Q: What chemical problem does this site on termite Natterin-3 pose?

A: Its strands and loops mix greasy side chains with charged ones, so a binder must cover the former without stranding the latter away from water. The structures and outcomes here are model predictions, and experiments might disagree.

Q: The target is: MSGACWVGAAYGSVPEGAVHAGYDKDGGRLFVGRTFYESDIMPAKIVPNQGTAYVSYDGQEHPVMHYEVLCNVESLWKTARDGRVPPNALHVGCTKIGERLYVGRVSHDGTLTPGKVHPSHRVCYIPYDGLEIPFKEYEVLVTK

The starting nanobody, numbered sequentially rather than by an antibody scheme, is: EVQLVESGGGLVQAGGSLRLSCVASGITIANDVVAWYRQPPGNERDWVATIFSGVPYYADSVKGRFTVSRDNAKNTLYLQMNSLEPEDTATYYCWDLDAGIWGQGTLVTVSS

Folding the sequences together gives this model.
């Protein structure tokens, strides 16, 4: 069974083969990451142009300097809503009680920003402009 | 067949030690995010420890007493539990995030 390849990286770096998730306001590319944060393993927005990555947690956007980068998989995105994910959604993380977290992304404020789908909260959260912003409609990263 | 099998649980007196093992078969855990969770009797499952990107992380309640480690040659995840307290009584589960699978659990009972 083929699976995602996760490569450790830091300070905004991404290795060859990193999966593109979208773009920032300046046109800079954004990438899919994950990191340990506050007892969760969660999706991260990697921002090479800023030399950092971000997670959303407890209403806020938080910088994280160390993370793993998703590499060498075909990215395919499916629309979803209300915390739902398709059966082939790539599960990327978990909460401290073991609930799975998934990679989502949202078109927002001229960006296409990756975030975390939190099924029990029925939203996808994105880290954006200092905030953790919930969206009921989003795309989910899936595997073929 | 892909599975995780925990062992090493049992009855131990407070202050004692146990080492739990989780042997993976059908998958290789060397580069996966792996973790231990526990479920106390009558309570929700709760996070204990994780190895993420080679770095161990611990719940506050077990820091300094428990050590998670992985032996890649044996495809095995370990949890060394020292200075056990009655509150550590639980079924302990091994979890591989990337494979999406749980073990069946091993019961640890700490008597006072």
């Amino acid at each position: 069974m083929s699976g995602a390849c996760w490569v450790g990286a830091a300070y905004g770096s991404v290795p060859e083969g990193a999966v593109h998730a979208g773009y920032d306001k300046d046109g800079g590319r954004l990438f899919v990451g994950r990191t340990f944060y506050e007892s969760d393993i969660m999706p991260a927005k990697i921002v090479p142009n800023q030399g950092t990555a971000y997670v959303s947690y407890d209403g806020q956007e938080h910088p994280v300097m160390h993370y793993e980068v998703l590499c060498n998989v075909e990215s395919l995105w499916k629309t979803a809503r209300d915390g739902r994910v398709p059966p082939n959604a790539l599960h990327v993380g978990c909460t401290k009680i073991g609930e799975r977290l998934y990679v989502g992304r949202v078109s927002h404020d001229g960006t296409l920003t990756p975030g975390k789908v939190h099924p029990s909260h029925r939203v996808c959260y994105i880290p954006y402009d200092g905030l953790e912003i919930p969206f009921k409609e989003y795309e989910v990263l899936v595997t073929k | 067949e892909v599975q995780l099998v925990e062992s090493g649980g049992g009855l131990v007196q407070a202050g004692g030690s146990l080492r739990l093992s989780c042997v993976a078969s059908g998958i290789t855990i060397a580069n996966d995010v792996v973790a231990w969770y526990r479920q106390p009797p009558g309570n929700e499952r709760d996070w204990v420890a994780t190895i993420f990107s080679g770095v161990p992380y611990y719940a506050d309640s077990v820091k300094g007493r428990f050590t998670v480690s992985r032996d890649n040659a044996k495809n095995t995840l370990y949890l060394q539990m020292n200075s056990l307290e009655p509150e550590d009584t639980a079924t302990y589960y091994c979890w591989d995030l990337d494979a999406g699978i749980w073990g069946q659990g091993t019961l640890v009972t700490v008597s006072s």

Each mutant alters the parent, the best nanobody so far. What does W95->Y do in CDR3?

A: W95 rests against target C94. By the model, the mutant is far more likely to bind, and it becomes the parent. Tyrosine keeps that contact, and binder L97 now reaches C94 too. The smaller ring may let the loop settle closer.

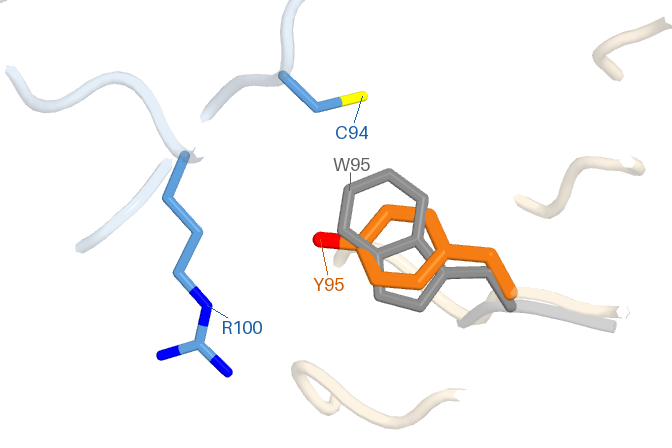
W95->Y near target C94 and R100, with the old side chain gray, the new one orange and target residues blue. In every panel, a dashed line is a polar contact in that particular model; the discussion ignores those that don't recur across predictions.

Q: What about V33->Y in CDR1, with L97->H and G100->N in CDR3?

A: V33 touches target I41, L97 covers target I41, V92, G93 and C94, and the G100 backbone hydrogen-bonds to target R100. Predicted binding becomes far less likely, so the parent stays. No reliable pose emerges, and blame cannot be divided among the mutations.

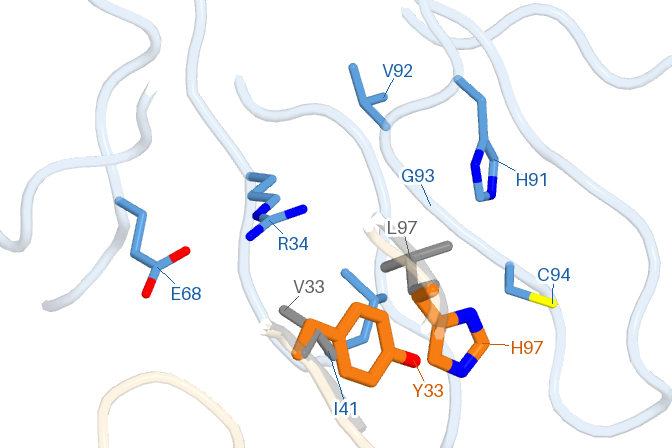
L97->H and V33->Y, with target R34, I41, V92 and C94.

Q: And L97->R alone?

A: Leucine lies on that largely nonpolar target patch around I41 and V92. The model finds this mutant much less likely to bind and cannot place it with confidence. Burying a charge there is probably costly.

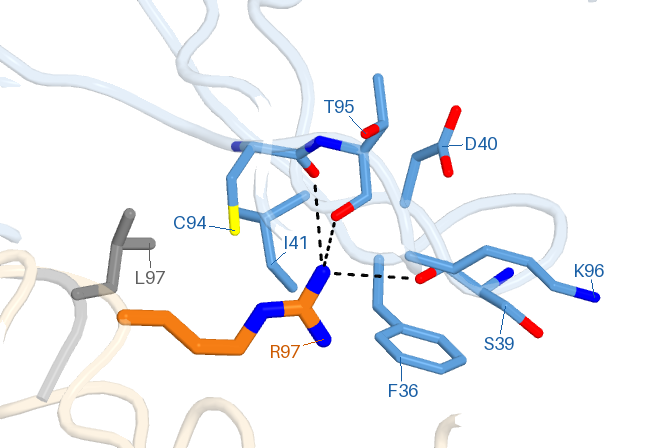
L97->R, with target F36, D40, I41 and C94.

Q: Suppose F52->N in CDR2 comes with L97->K and G100->D?

A: F52 lies against target R34, T35, F36, I41 and E68, while L97 covers its patch and G100 bonds to target R100. Binding is far less likely in the prediction, with no settled pose. Losing two hydrophobic side chains could explain it, though neither loss is isolated here.

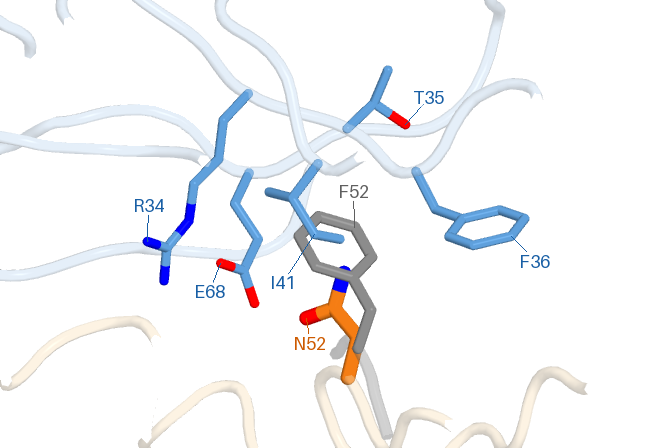
F52->N overlaid on the parent's pose, with target R34, F36, I41 and E68.

Q: How does F52->L fare?

A: The phenyl ring spans the target from R34 and F36 to E68. This mutant is less likely to bind, by the model. Leucine retains only target T35 and I41, suggesting that it has suitable chemistry but too little breadth.

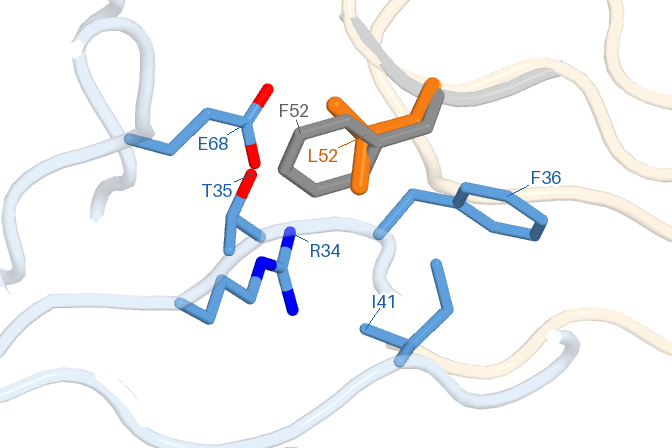
F52->L, with target R34, T35, F36, I41 and E68.

Q: What if F52->L is joined by S53->N and L97->I?

A: Alongside the packing of F52 and L97, S53 in CDR2 supplies a hydrogen bond to target E68. The modelled chance of binding drops sharply, and the pose is uncertain. Since F52->L alone costs less, the other mutations probably add to the damage.

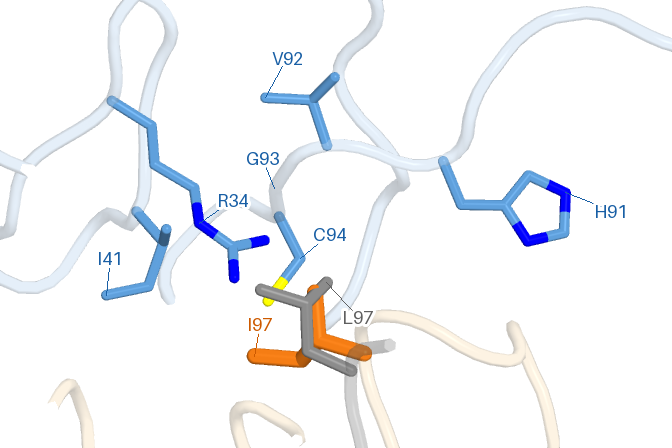
L97->I, with target I41, V92, G93 and C94.

Q: What happens with Y57->A in CDR2?

A: Y57 leans on target F36. The model rates the mutant less likely to bind. Alanine still touches F36, but a methyl group presumably covers it less well than a ring.

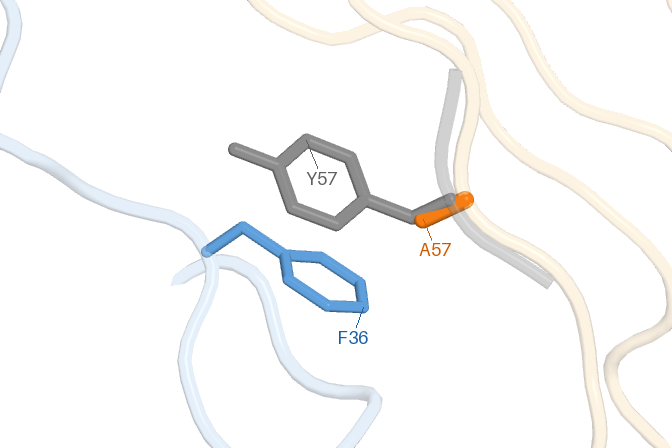
Y57->A beside target F36.

Q: And G100->S?

A: Glycine meets target R100 through its backbone. Binding becomes more likely, by the model, and this mutant is the new parent. Serine hydrogen-bonds to target H91 instead, so a small polar side chain seems useful at this edge.

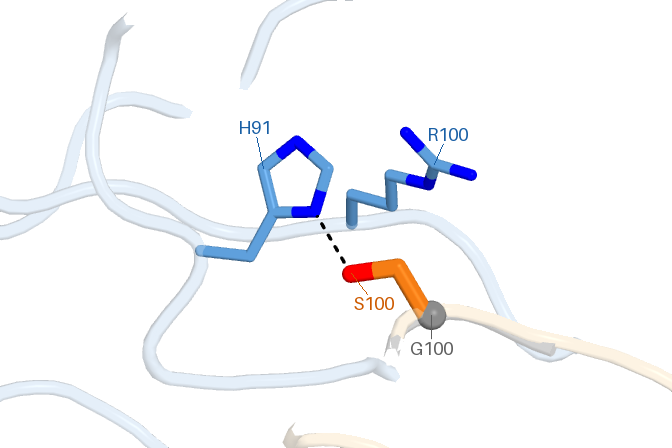
G100->S, with target H91 and R100.

Q: What comes of F52->L, Y95->D and D98->N together?

A: F52 covers the target around F36, Y95 touches target C94, and D98 in CDR3 forms a salt bridge with target R34. The prediction makes binding far less likely and offers no dependable pose. Two rings and a charge pair go at once, and any of those losses could contribute.

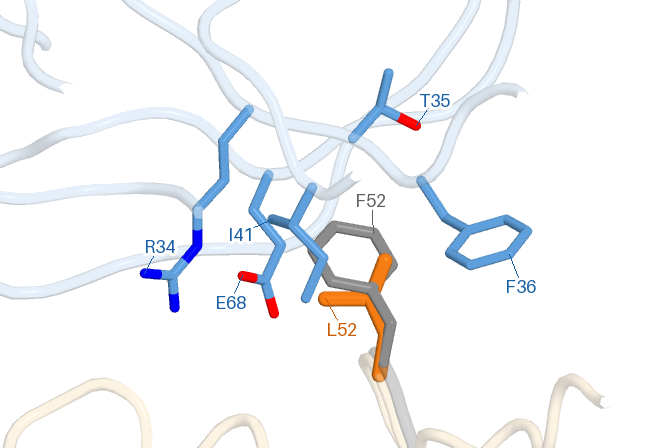
F52->L, with target R34, F36, I41 and E68.

Q: What does F52->N do by itself?

A: It replaces the ring lying across target T35, F36 and I41. The mutant is much less likely to bind, by the model, and has no convincing pose. A short, polar amide probably cannot supply the packing that leucine partly preserves.

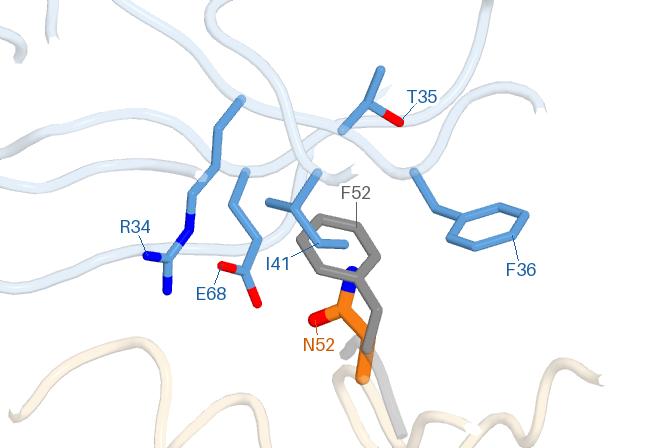
F52->N overlaid on the parent's pose, with target T35, F36 and I41.

Q: How about L97->E?

A: L97 sits against target I41 and the V92 to C94 stretch. Binding is predicted to be far less likely, with the pose unresolved. Arginine has the same effect, so this patch appears to reject either charge.

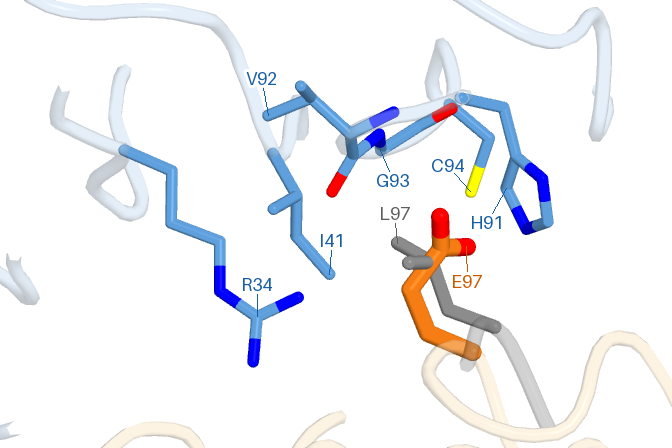
L97->E, with target I41, V92, G93 and C94.

Q: And F52->Y?

A: The parent's ring reaches target R34 and E68 as well as F36 and I41. By the model, the mutant is far less likely to bind. Yet tyrosine keeps most of the packing and hydrogen-bonds to E68 and the R34 backbone, while binder S100 gains packing against target H91. These contacts do not explain the loss, though taking the hydroxyl out of water may cost more than its bonds repay.

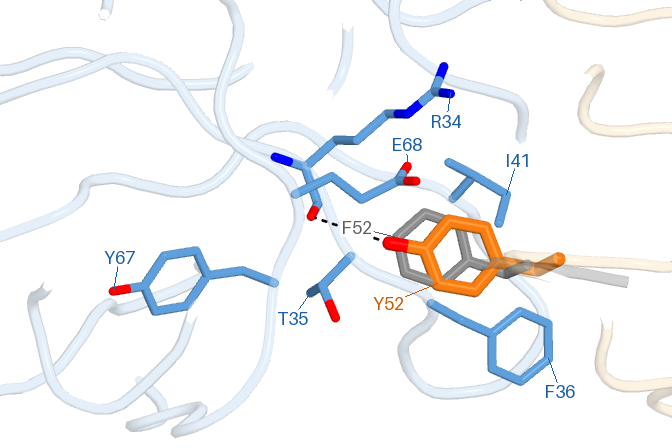
F52->Y, with target R34, F36, I41 and E68.

Q: What of V33->Q, Y57->F and D98->M?

A: V33 touches target I41, Y57 meets target F36, and D98 pairs with target R34. Modelled binding is much less likely, and no trustworthy pose is found. Losing the salt bridge is a plausible cause, but D98 is never changed alone.

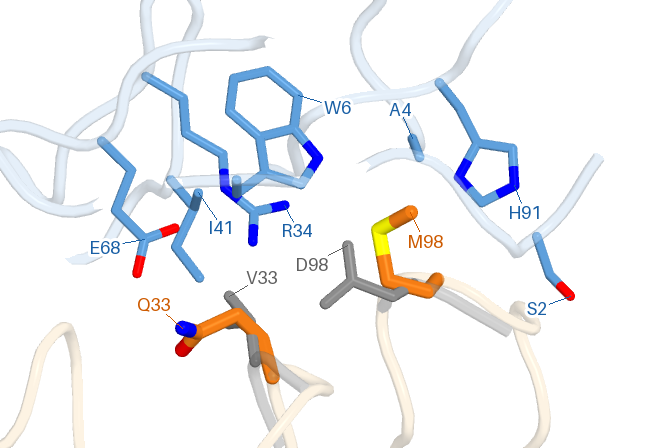
D98->M and V33->Q, with target R34, I41 and E68.

Q: What follows from T50->Y, S53->N and P56->N, all in CDR2?

A: T50 only grazes target I41, S53 hydrogen-bonds to target E68, and P56 has no lasting contact. The model finds this mutant more likely to bind, so it becomes the parent. Y50 packs against target F36, S39, D40, I41 and C94 and hydrogen-bonds to the S39 backbone. N53 rests against E68, and N56 stays uninvolved. Meanwhile binder V33 loses I41, and binder F52 loses F36. Y50 may fill unused space, but the gain belongs to the set.

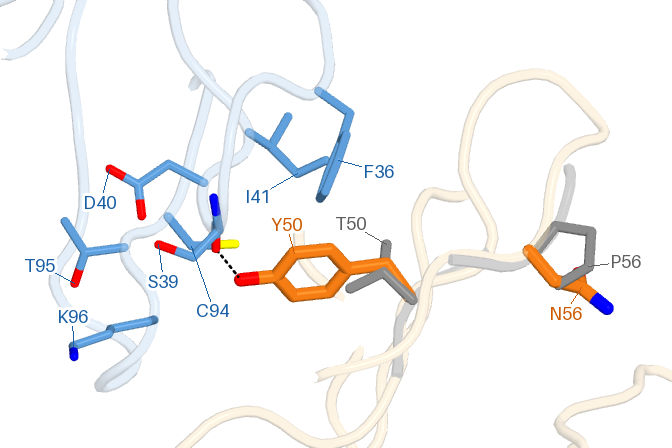
T50->Y and P56->N, with target F36, S39, I41 and C94.

Q: What about Y95->E?

A: Y95 rests on target C94. The predicted likelihood of binding falls steeply. Glutamate forms a salt bridge with target R100 and binder W47 gains a hydrogen bond to target S39, but the C94 contact goes and binder L97 loses target V92. The new polar bonds apparently cannot replace that packing.

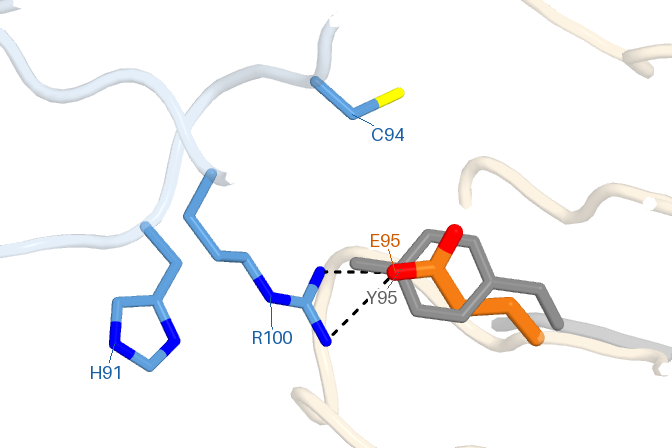
Y95->E, with target H91, C94 and R100.

Q: And F52->Y with Y95->F and L97->V?

A: F52 now touches target R34, T35, I41 and E68, Y95 meets target C94, and L97 covers its usual patch. This mutant is far less likely to bind, by the model. Y52 trades R34 for target F36 and hydrogen-bonds to E68, F95 keeps C94, and V97 holds only target G93 and C94. Binder D46 gains a salt bridge to target K96, and binder S100 engages target R100. F52->Y alone is very costly in an earlier parent, and valine's shorter reach may add to that.

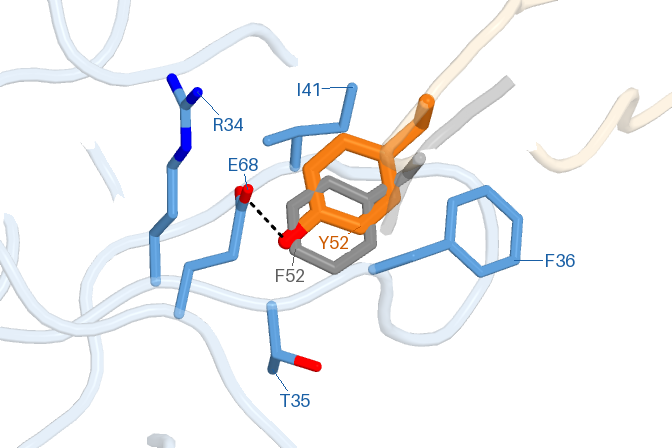
F52->Y, with target T35, F36, I41 and E68.

Q: What does S100->D do?

A: Serine touches and hydrogen-bonds to target H91. The mutant is about as likely to bind as the parent, by the model, and the parent stays. Aspartate packs against target H91 and R100 and forms a salt bridge with R100, which perhaps just offsets the lost hydrogen bond.

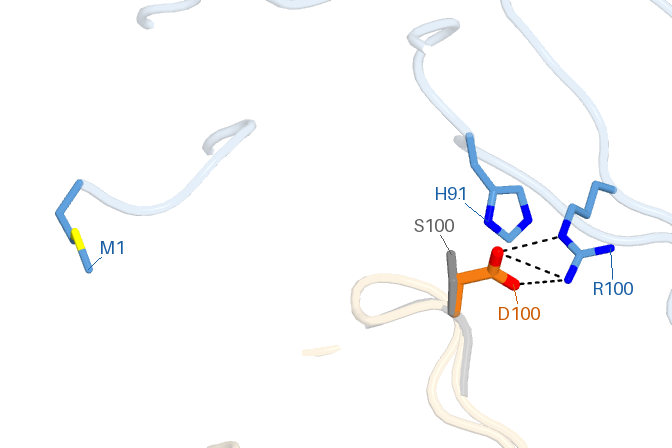
S100->D, with target H91 and R100.

Q: Which design comes out best?

A: The one carrying T50->Y, S53->N, P56->N, W95->Y and G100->S. It is predicted to be far more likely to bind than the starting nanobody, with a confidently modelled interface.

Its sequence is: EVQLVESGGGLVQAGGSLRLSCVASGITIANDVVAWYRQPPGNERDWVAYIFNGVNYYADSVKGRFTVSRDNAKNTLYLQMNSLEPEDTATYYCYDLDASIWGQGTLVTVSS

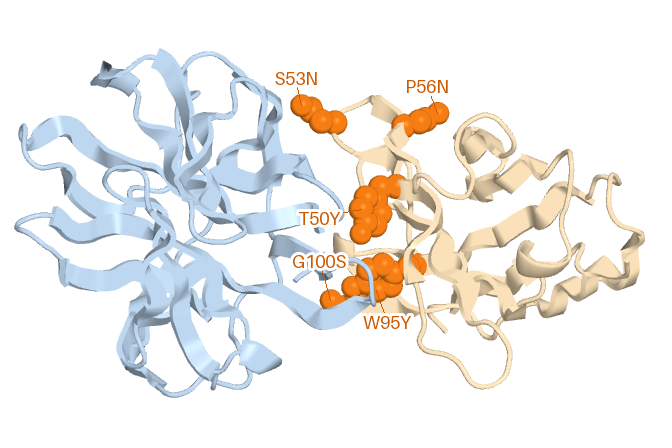
The final complex, with the target pale blue, the binder pale orange and side chains that differ from the start as orange spheres.

Q: What does this target want from a binder?

A: The predictions favor hydrophobic and aromatic cover around target F36, I41 and C94. On the binder, that means phenylalanine at 52, leucine at 97, tyrosine at 95 and a ring at 57. Tyrosine at 50 fits too, although it is only seen together with N53 and N56. At the edge, binder position 100 takes serine or aspartate about equally well.

Binder D98 keeps its salt bridge to target R34, and framework residues Y37, R45 and W47 hydrogen-bond to the target backbone from T95 to I97, though none of these is tested alone.

The predictions argue against charge at binder 97, an acid at 95, and a smaller or more polar side chain at 52, even tyrosine. Here, extra hydrogen bonds and salt bridges are no dependable substitute for well-fitted packing.